# Designing a minibinder for an ArsR family regulator

A loop phenylalanine offers its aromatic ring at this site on the target, an ArsR family transcriptional regulator from Candidatus Woesearchaeota archaeon. All structures and binding changes here are computed predictions, not observations.

Target sequence: MMEKEVVSKAKGGLANMMGKSVFLKTFGDSPINRVLDFLTVFDSFDYSIADIAENSNVGYSTLKILIKDLVKREIVVQTRISGKNKMYKLNRDNPLVESFVQFYWNITNKEGRKLVKPMTA

Starting minibinder, 87 residues: MSKEEIIKKVQERLKEDGVDPDEVEKEDIELVYDAVAEALEEKGLKIDEDHKGKEIAPAFKKAVKKAYEKGPEFAQILNVIVKVLLQ

This is the structural model for those sequences.
Amino acid sequence: MMEKEVVSKAKGGLANMMGKSVFLKTFGDSPINRVLDFLTVFDSFDYSIADIAENSNVGYSTLKILIKDLVKREIVVQTRISGKNKMYKLNRDNPLVESFVQFYWNITNKEGRKLVKPMTA
Amino acid sequence: MSKEEIIKKVQERLKEDGVDPDEVEKEDIELVYDAVAEALEEKGLKIDEDHKGKEIAPAFKKAVKKAYEKGPEFAQILNVIVKVLLQ
Repeated sequence: MMEKEVVSKAKGGLANMMGKSVFLKTFGDSPINRVLDFLTVFDSFDYSIADIAENSNVGYSTLKILIKDLVKREIVVQTRISGKNKMYKLNRDNPLVESFVQFYWNITNKEGRKLVKPMTA
Repeated sequence: MSKEEIIKKVQERLKEDGVDPDEVEKEDIELVYDAVAEALEEKGLKIDEDHKGKEIAPAFKKAVKKAYEKGPEFAQILNVIVKVLLQ
């Protein structure tokens, strides 16, 4: 328990910034939402399960189950194999995913400006 | 592409994505552009060169941190800059 928490904090970087996401604040800081949050921001690249787990702060075993389900639902696509690792990204060819991404950024822009610059003076 | 061309394409893409032009200032785009350019230069890459087929993903992790420091809406600007660079 404590060792896992220390490792998570020591990672720093993107995982520590998840608390600033409008999507996570609005819909909950759950494992699936952390994964969607990360994959949406970085939808131009593909990632191994280990990379996604690290950057979304989701346990590897939990992530394997989530990614398998997301691939079956055509929300995520396996793009290639890099070495021994299967690589994954958002399935931007799926119109439902496109609608989600538009929603993600819509709420981020509307609520994000309130959180950062409510006082313009 | 020059800095001005990249910024213009980013503005066009944001508008196509439904972002109100009044909600994103050119200066906001320039801030994120500069963060990306700095991160790329640390890897020996120039932001205005052809990045298609290059491994530039690690450079953007640092730029994402800078974007979130300004606010979560700046992460969208970063996301769009990446798409413009990889087109």

That phenylalanine, target F45, initially meets binder I56, A57 and F60 in helix 3, and V82 and L86 in helix 4. Helix 4 also runs past target D43, W105, N109 and R113. Each trial makes one or two replacements in the running best, which begins as the starting design. Below, residues belong to the binder unless identified as the target's.

1. What does K83Y do in helix 4? Predicted affinity falls sharply. K83 forms a salt bridge with target D43, despite lying near the like-charged target R92. The tyrosine variant cannot be placed reliably, plausibly because a neutral ring cannot supply that charge pairing.

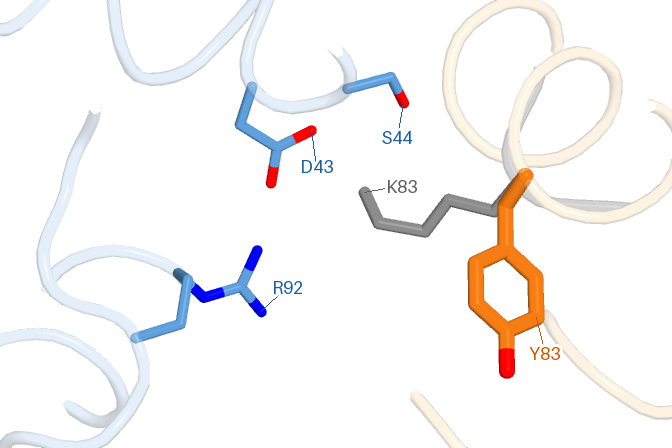
K83Y beside target D43, S44 and R92, with the old side chain gray, the new one orange and target residues blue. Only one of the repeated predictions is pictured each time, with dashes for its possible hydrogen bonds; a bond that most other predictions lack is treated as absent in the text.

2. How do V19T in a loop and V64T in helix 3 fare? They underperform badly in silico. V64 rests against target L14 and F42, while V19 grazes target N109. The variant's pose is uncertain. A hydroxyl may suit the greasy patch around position 64 poorly, but either replacement could be responsible.

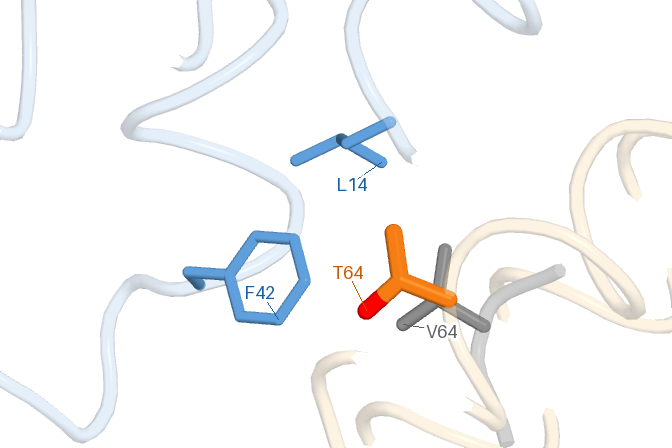
V64T near target L14 and F42, with the designs superimposed.

3. What follows from V24H in a loop with E73T in helix 4? Predicted affinity decreases. Position 24 loses its faint contact with target R113. E73 lies against target G112 and R113, whereas the shorter threonine only brushes the glycine. The binder shifts and E23 loses its backbone hydrogen bond to target R113, suggesting a looser fit around that arginine.

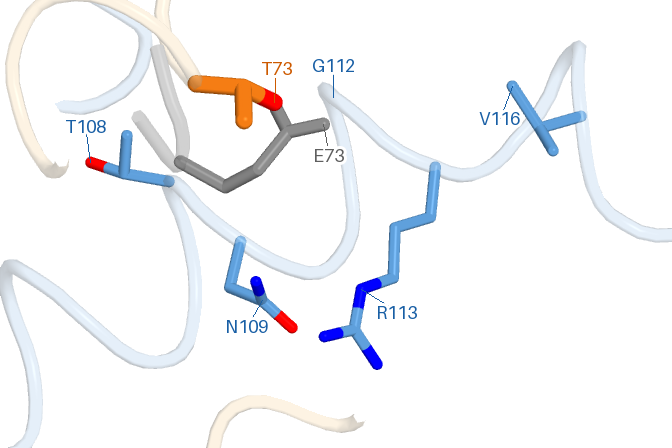
E73T near target N109, G112 and R113.

4. And E73L alone? This replacement is predicted to be deleterious. Leucine removes the charge from a side chain touching target G112 and R113, and no dependable pose emerges. Glutamate may be the better neighbor for arginine.

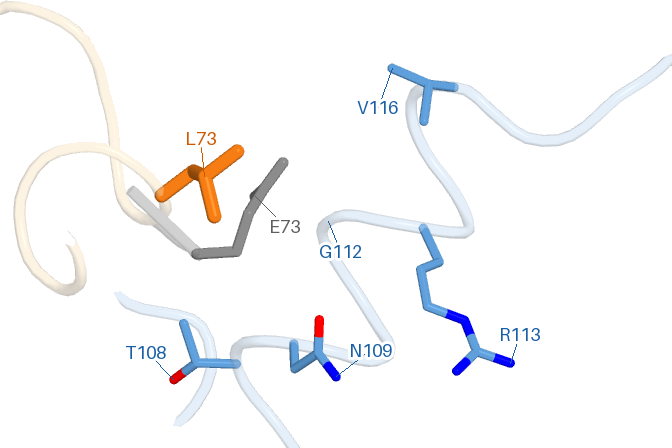
E73L near target N109, G112 and R113.

5. What happens with F60L in helix 3? Predicted affinity rises sharply, making this the running best. Leucine still meets target F45, but the binder shifts. K61 now lies against target F45 and Y47 and hydrogen-bonds to the backbone of target D46. Meanwhile, A57 eases off target F45, P72 leaves target V22, and E23 loses its backbone hydrogen bond. The smaller side chain may let helix 3 settle more favorably.

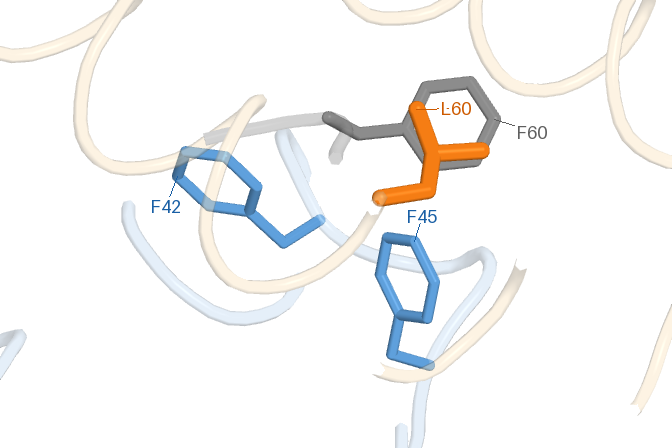
F60L beside target F42 and F45.

6. How does V19S combine with L78D in helix 4? The variant is far less likely to bind, by the model, and its placement is unclear. V19 only skims target N109 and R113, as L78 does target F42. Aspartate might disturb hydrophobic packing, though its effect cannot be separated from the serine's.

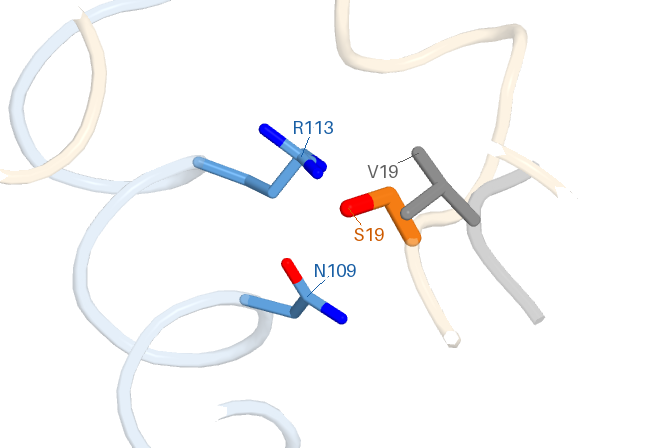
V19S near target N109 and R113, with the designs superimposed.

7. What about the loop replacement D22E with K83I? Predicted affinity decreases greatly. D22 has no lasting target contact, while isoleucine cannot reproduce the salt bridge from K83 to target D43. No reliable pose results, and the resemblance to trial 1 points toward the missing lysine.

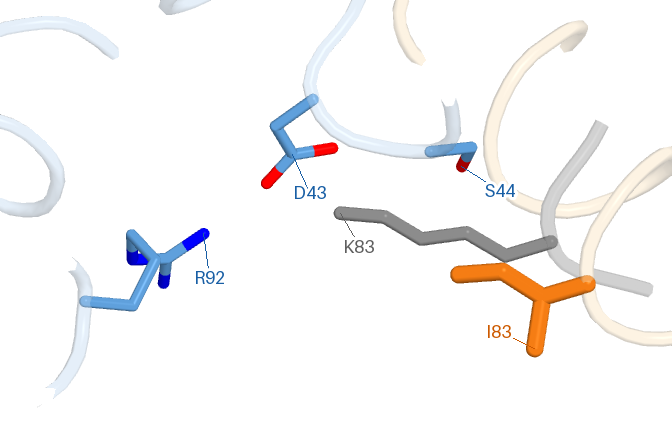
K83I beside target D43, S44 and R92.

8. What do F74W and Q76G do in helix 4? Together they are predicted to be strongly deleterious. Neither ring at position 74 steadily touches the target. Q76 leans on target W105 and hydrogen-bonds to target N109, whereas glycine scarcely reaches either. That loss, with glycine's tendency to loosen helices, is the likelier cause.

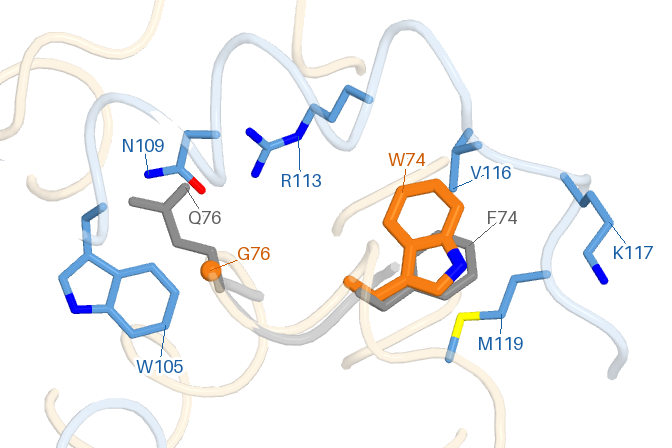
Q76G and F74W with target W105, N109 and R113.

9. How does V82H in helix 4 compare? It greatly underperforms the running best in silico. Valine nestles against target F45, but histidine merely grazes target S44. The binder moves, separating L60 from target F45 and breaking hydrogen bonds from K61 to target D46 and from K65 to target N55. Histidine seems too bulky or polar here.

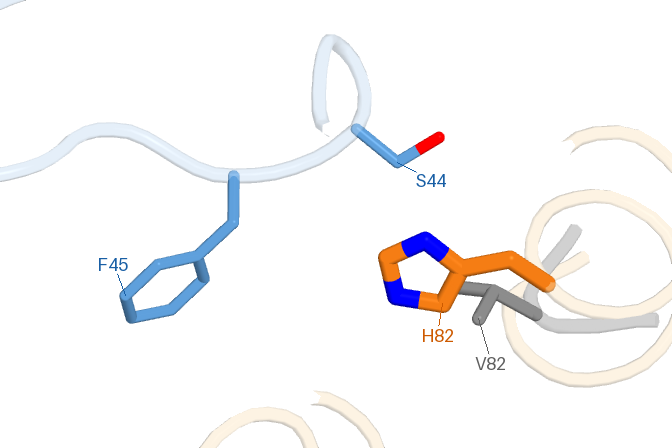
V82H beside target S44 and F45.

10. What does E73L do with L60 in place? Predicted affinity falls steeply, and the model again finds no convincing pose. E73 has no stable target contact in this running best, so contacts do not explain the result, and proximity to target R113 cannot be the whole story in trial 4.

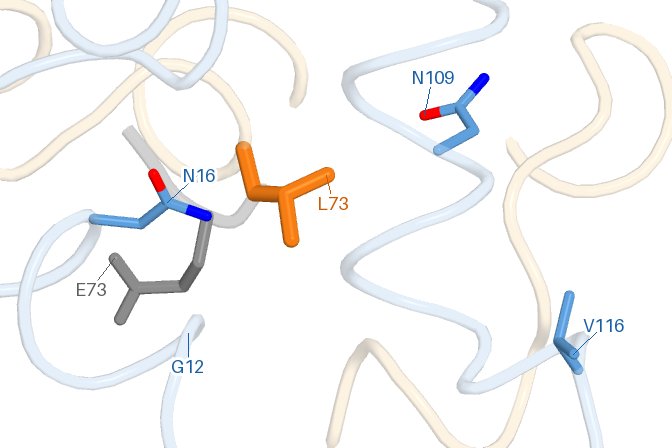
E73L with target G12, N16, N109 and V116.

11. What comes of A57L and V64A in helix 3? Predicted affinity increases, and both join the running best. A57 only brushes target F45, whereas L57 sits against target F42, a ring that position 64 now hardly reaches. In the shifted pose, K54 takes over from K61 at target F45 and D46, K61 leaves target Y47, and E23 regains its backbone hydrogen bond. Moving hydrophobic bulk along the helix may improve the fit, but neither replacement is tested alone.

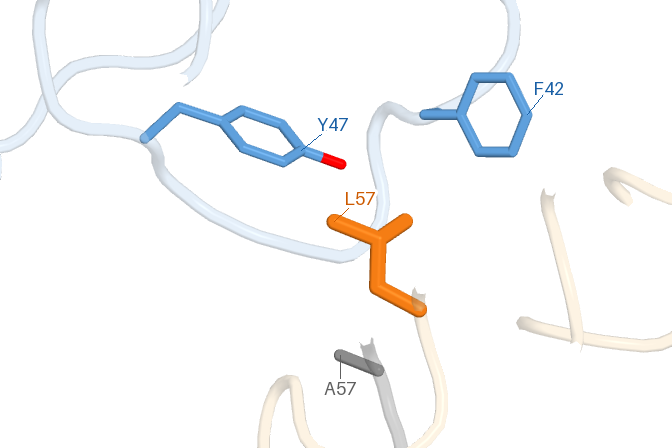
A57L near target F42 and Y47, with the designs superimposed.

12. Does L57I, a swap between isomers, matter? It does: predicted affinity decreases. Isoleucine contacts target F45 instead of target F42, and K54 loses its packing against target F45. Since size is unchanged, branching closer to the backbone probably fits less well.

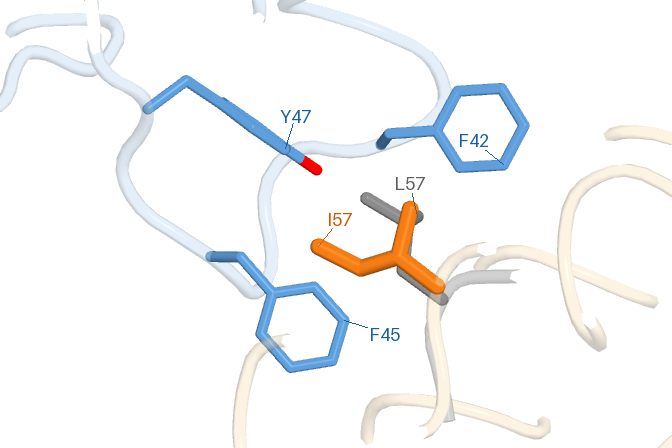
L57I among target F42, F45 and Y47.

13. How does P72E fare near the start of helix 4? It is predicted to be highly deleterious. Proline touches target V22 and G112. Glutamate keeps the former and adds a salt bridge to target K25, while L78 gains target F42 and E73 loses target N109. Proline's compact, rigid shape may matter more than the new charge pair.

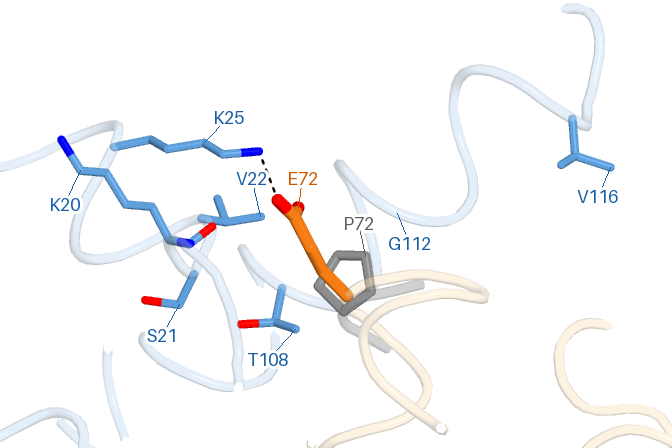
P72E near target V22, K25 and G112.

14. What results from V24D with N79Y in helix 4? By the model, binding becomes much less likely. N79 hydrogen-bonds to target D43 and the backbone of target V41. Tyrosine keeps the D43 bond and the contact with target W105, but loses the backbone bond. D24 forms a salt bridge with target K117, while E23 parts from target R113 and D20 gains a backbone hydrogen bond to that arginine. Either rearrangement could carry the cost.

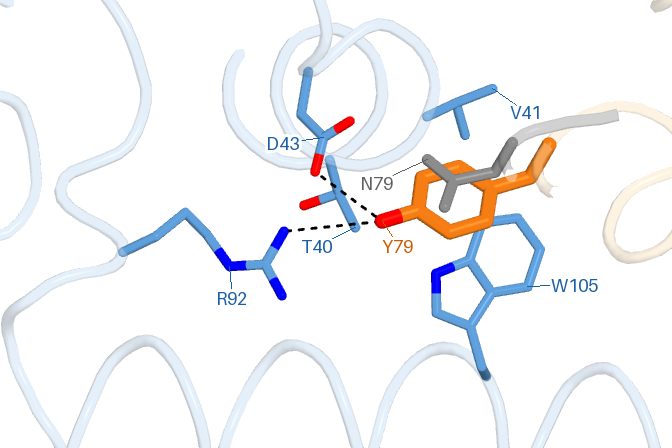
N79Y among target T40, V41, D43 and W105.

15. What about K65S and K70M in helix 3? The pair underperforms in silico. Neither position steadily contacts the target before or after. E23 loses its backbone hydrogen bond to target R113, but direct contacts offer no explanation.

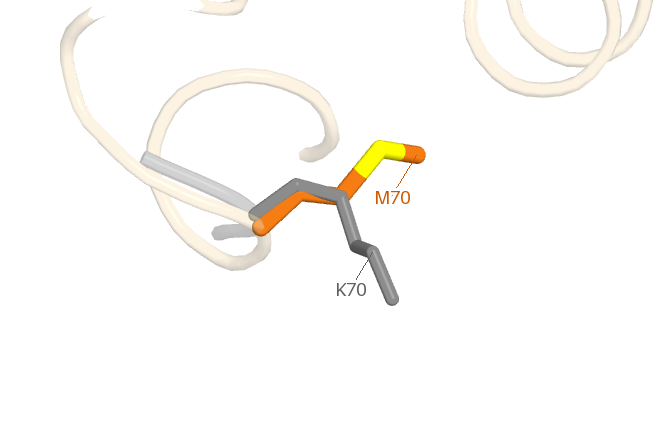
K70M, with no target residue close enough to draw.

16. How do E23K in the loop and E73S affect the design? Predicted affinity falls. Both glutamates form salt bridges with target R113 in the running best. K23 instead lies against the positive target R113 and K114, and S73 retains only target N109. Lost charge complementarity probably outweighs the new packing by K65 and Y68.

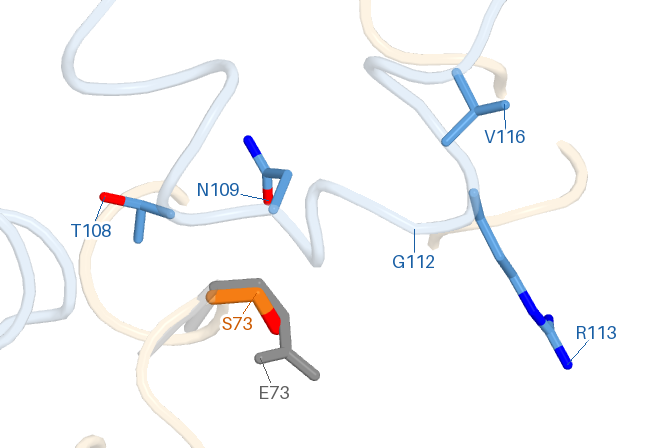
E73S near target N109, G112 and R113.

17. What does V19F do? The design becomes less likely to bind, by the model. Valine scarcely reaches target N109, whereas phenylalanine presses against target N109 and R113. L57 also gains target Y47, and Y68 gains target S21. These added contacts leave the decline unexplained.

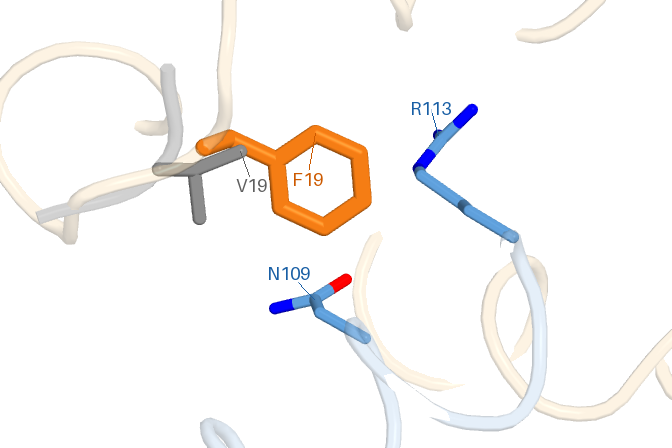
V19F beside target N109 and R113.

18. How do A75L and Q76H fare in helix 4? They outperform the running best in silico and are kept. Alanine contacts only target W105, while leucine also reaches target M18 and V41. Histidine preserves glutamine's packing against target W105 and hydrogen bond to target N109. Elsewhere, L60 gains target F42 and K61 gains target G12 and M17, while E23 loses its backbone hydrogen bond and Y68 its packing against target K20. Fuller hydrophobic packing may explain the gain, though neither replacement is isolated.

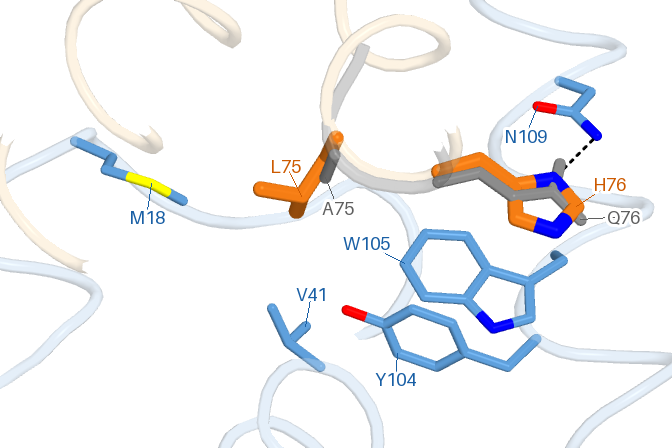
A75L and Q76H among target M18, V41, W105 and N109.

The overall best carries A57L, F60L, V64A, A75L and Q76H, and its predicted affinity is far above the starting design's.

Final sequence: MSKEEIIKKVQERLKEDGVDPDEVEKEDIELVYDAVAEALEEKGLKIDEDHKGKEILPALKKAAKKAYEKGPEFLHILNVIVKVLLQ

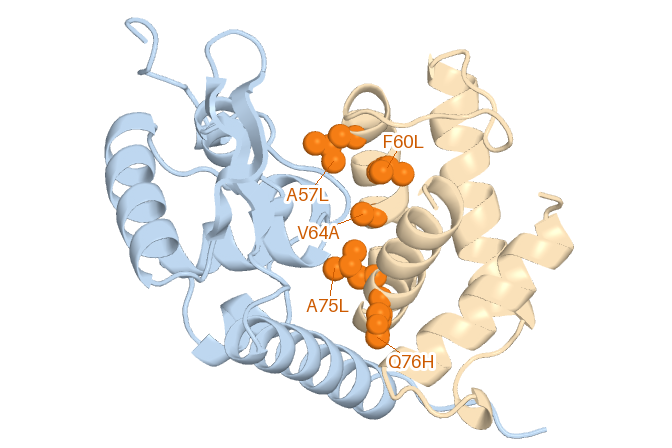
The final complex, with the target pale blue, the binder pale orange and side chains that differ from the start as orange spheres.

Against this target, the predictions favor well-fitted aliphatic side chains around target F42 and F45: I56, L57, L60 and L86, with valine retained at 82. Beside target W105, they favor leucine at 75 together with a residue at 76 that can hydrogen-bond to target N109. The preferred polar partners are N79 for target D43 and the nearby backbone, positive K83 for the same aspartate, and glutamates at 23 and 73 near target R113. Proline is preferred at 72.

The predictions disfavor removing the charge at 73 or 83, and placing isoleucine at 57, glutamate at 72, histidine at 82 or phenylalanine at 19. Glycine at 76, aspartate at 78 and tyrosine at 79 also look unfavorable, although each appears only alongside another replacement.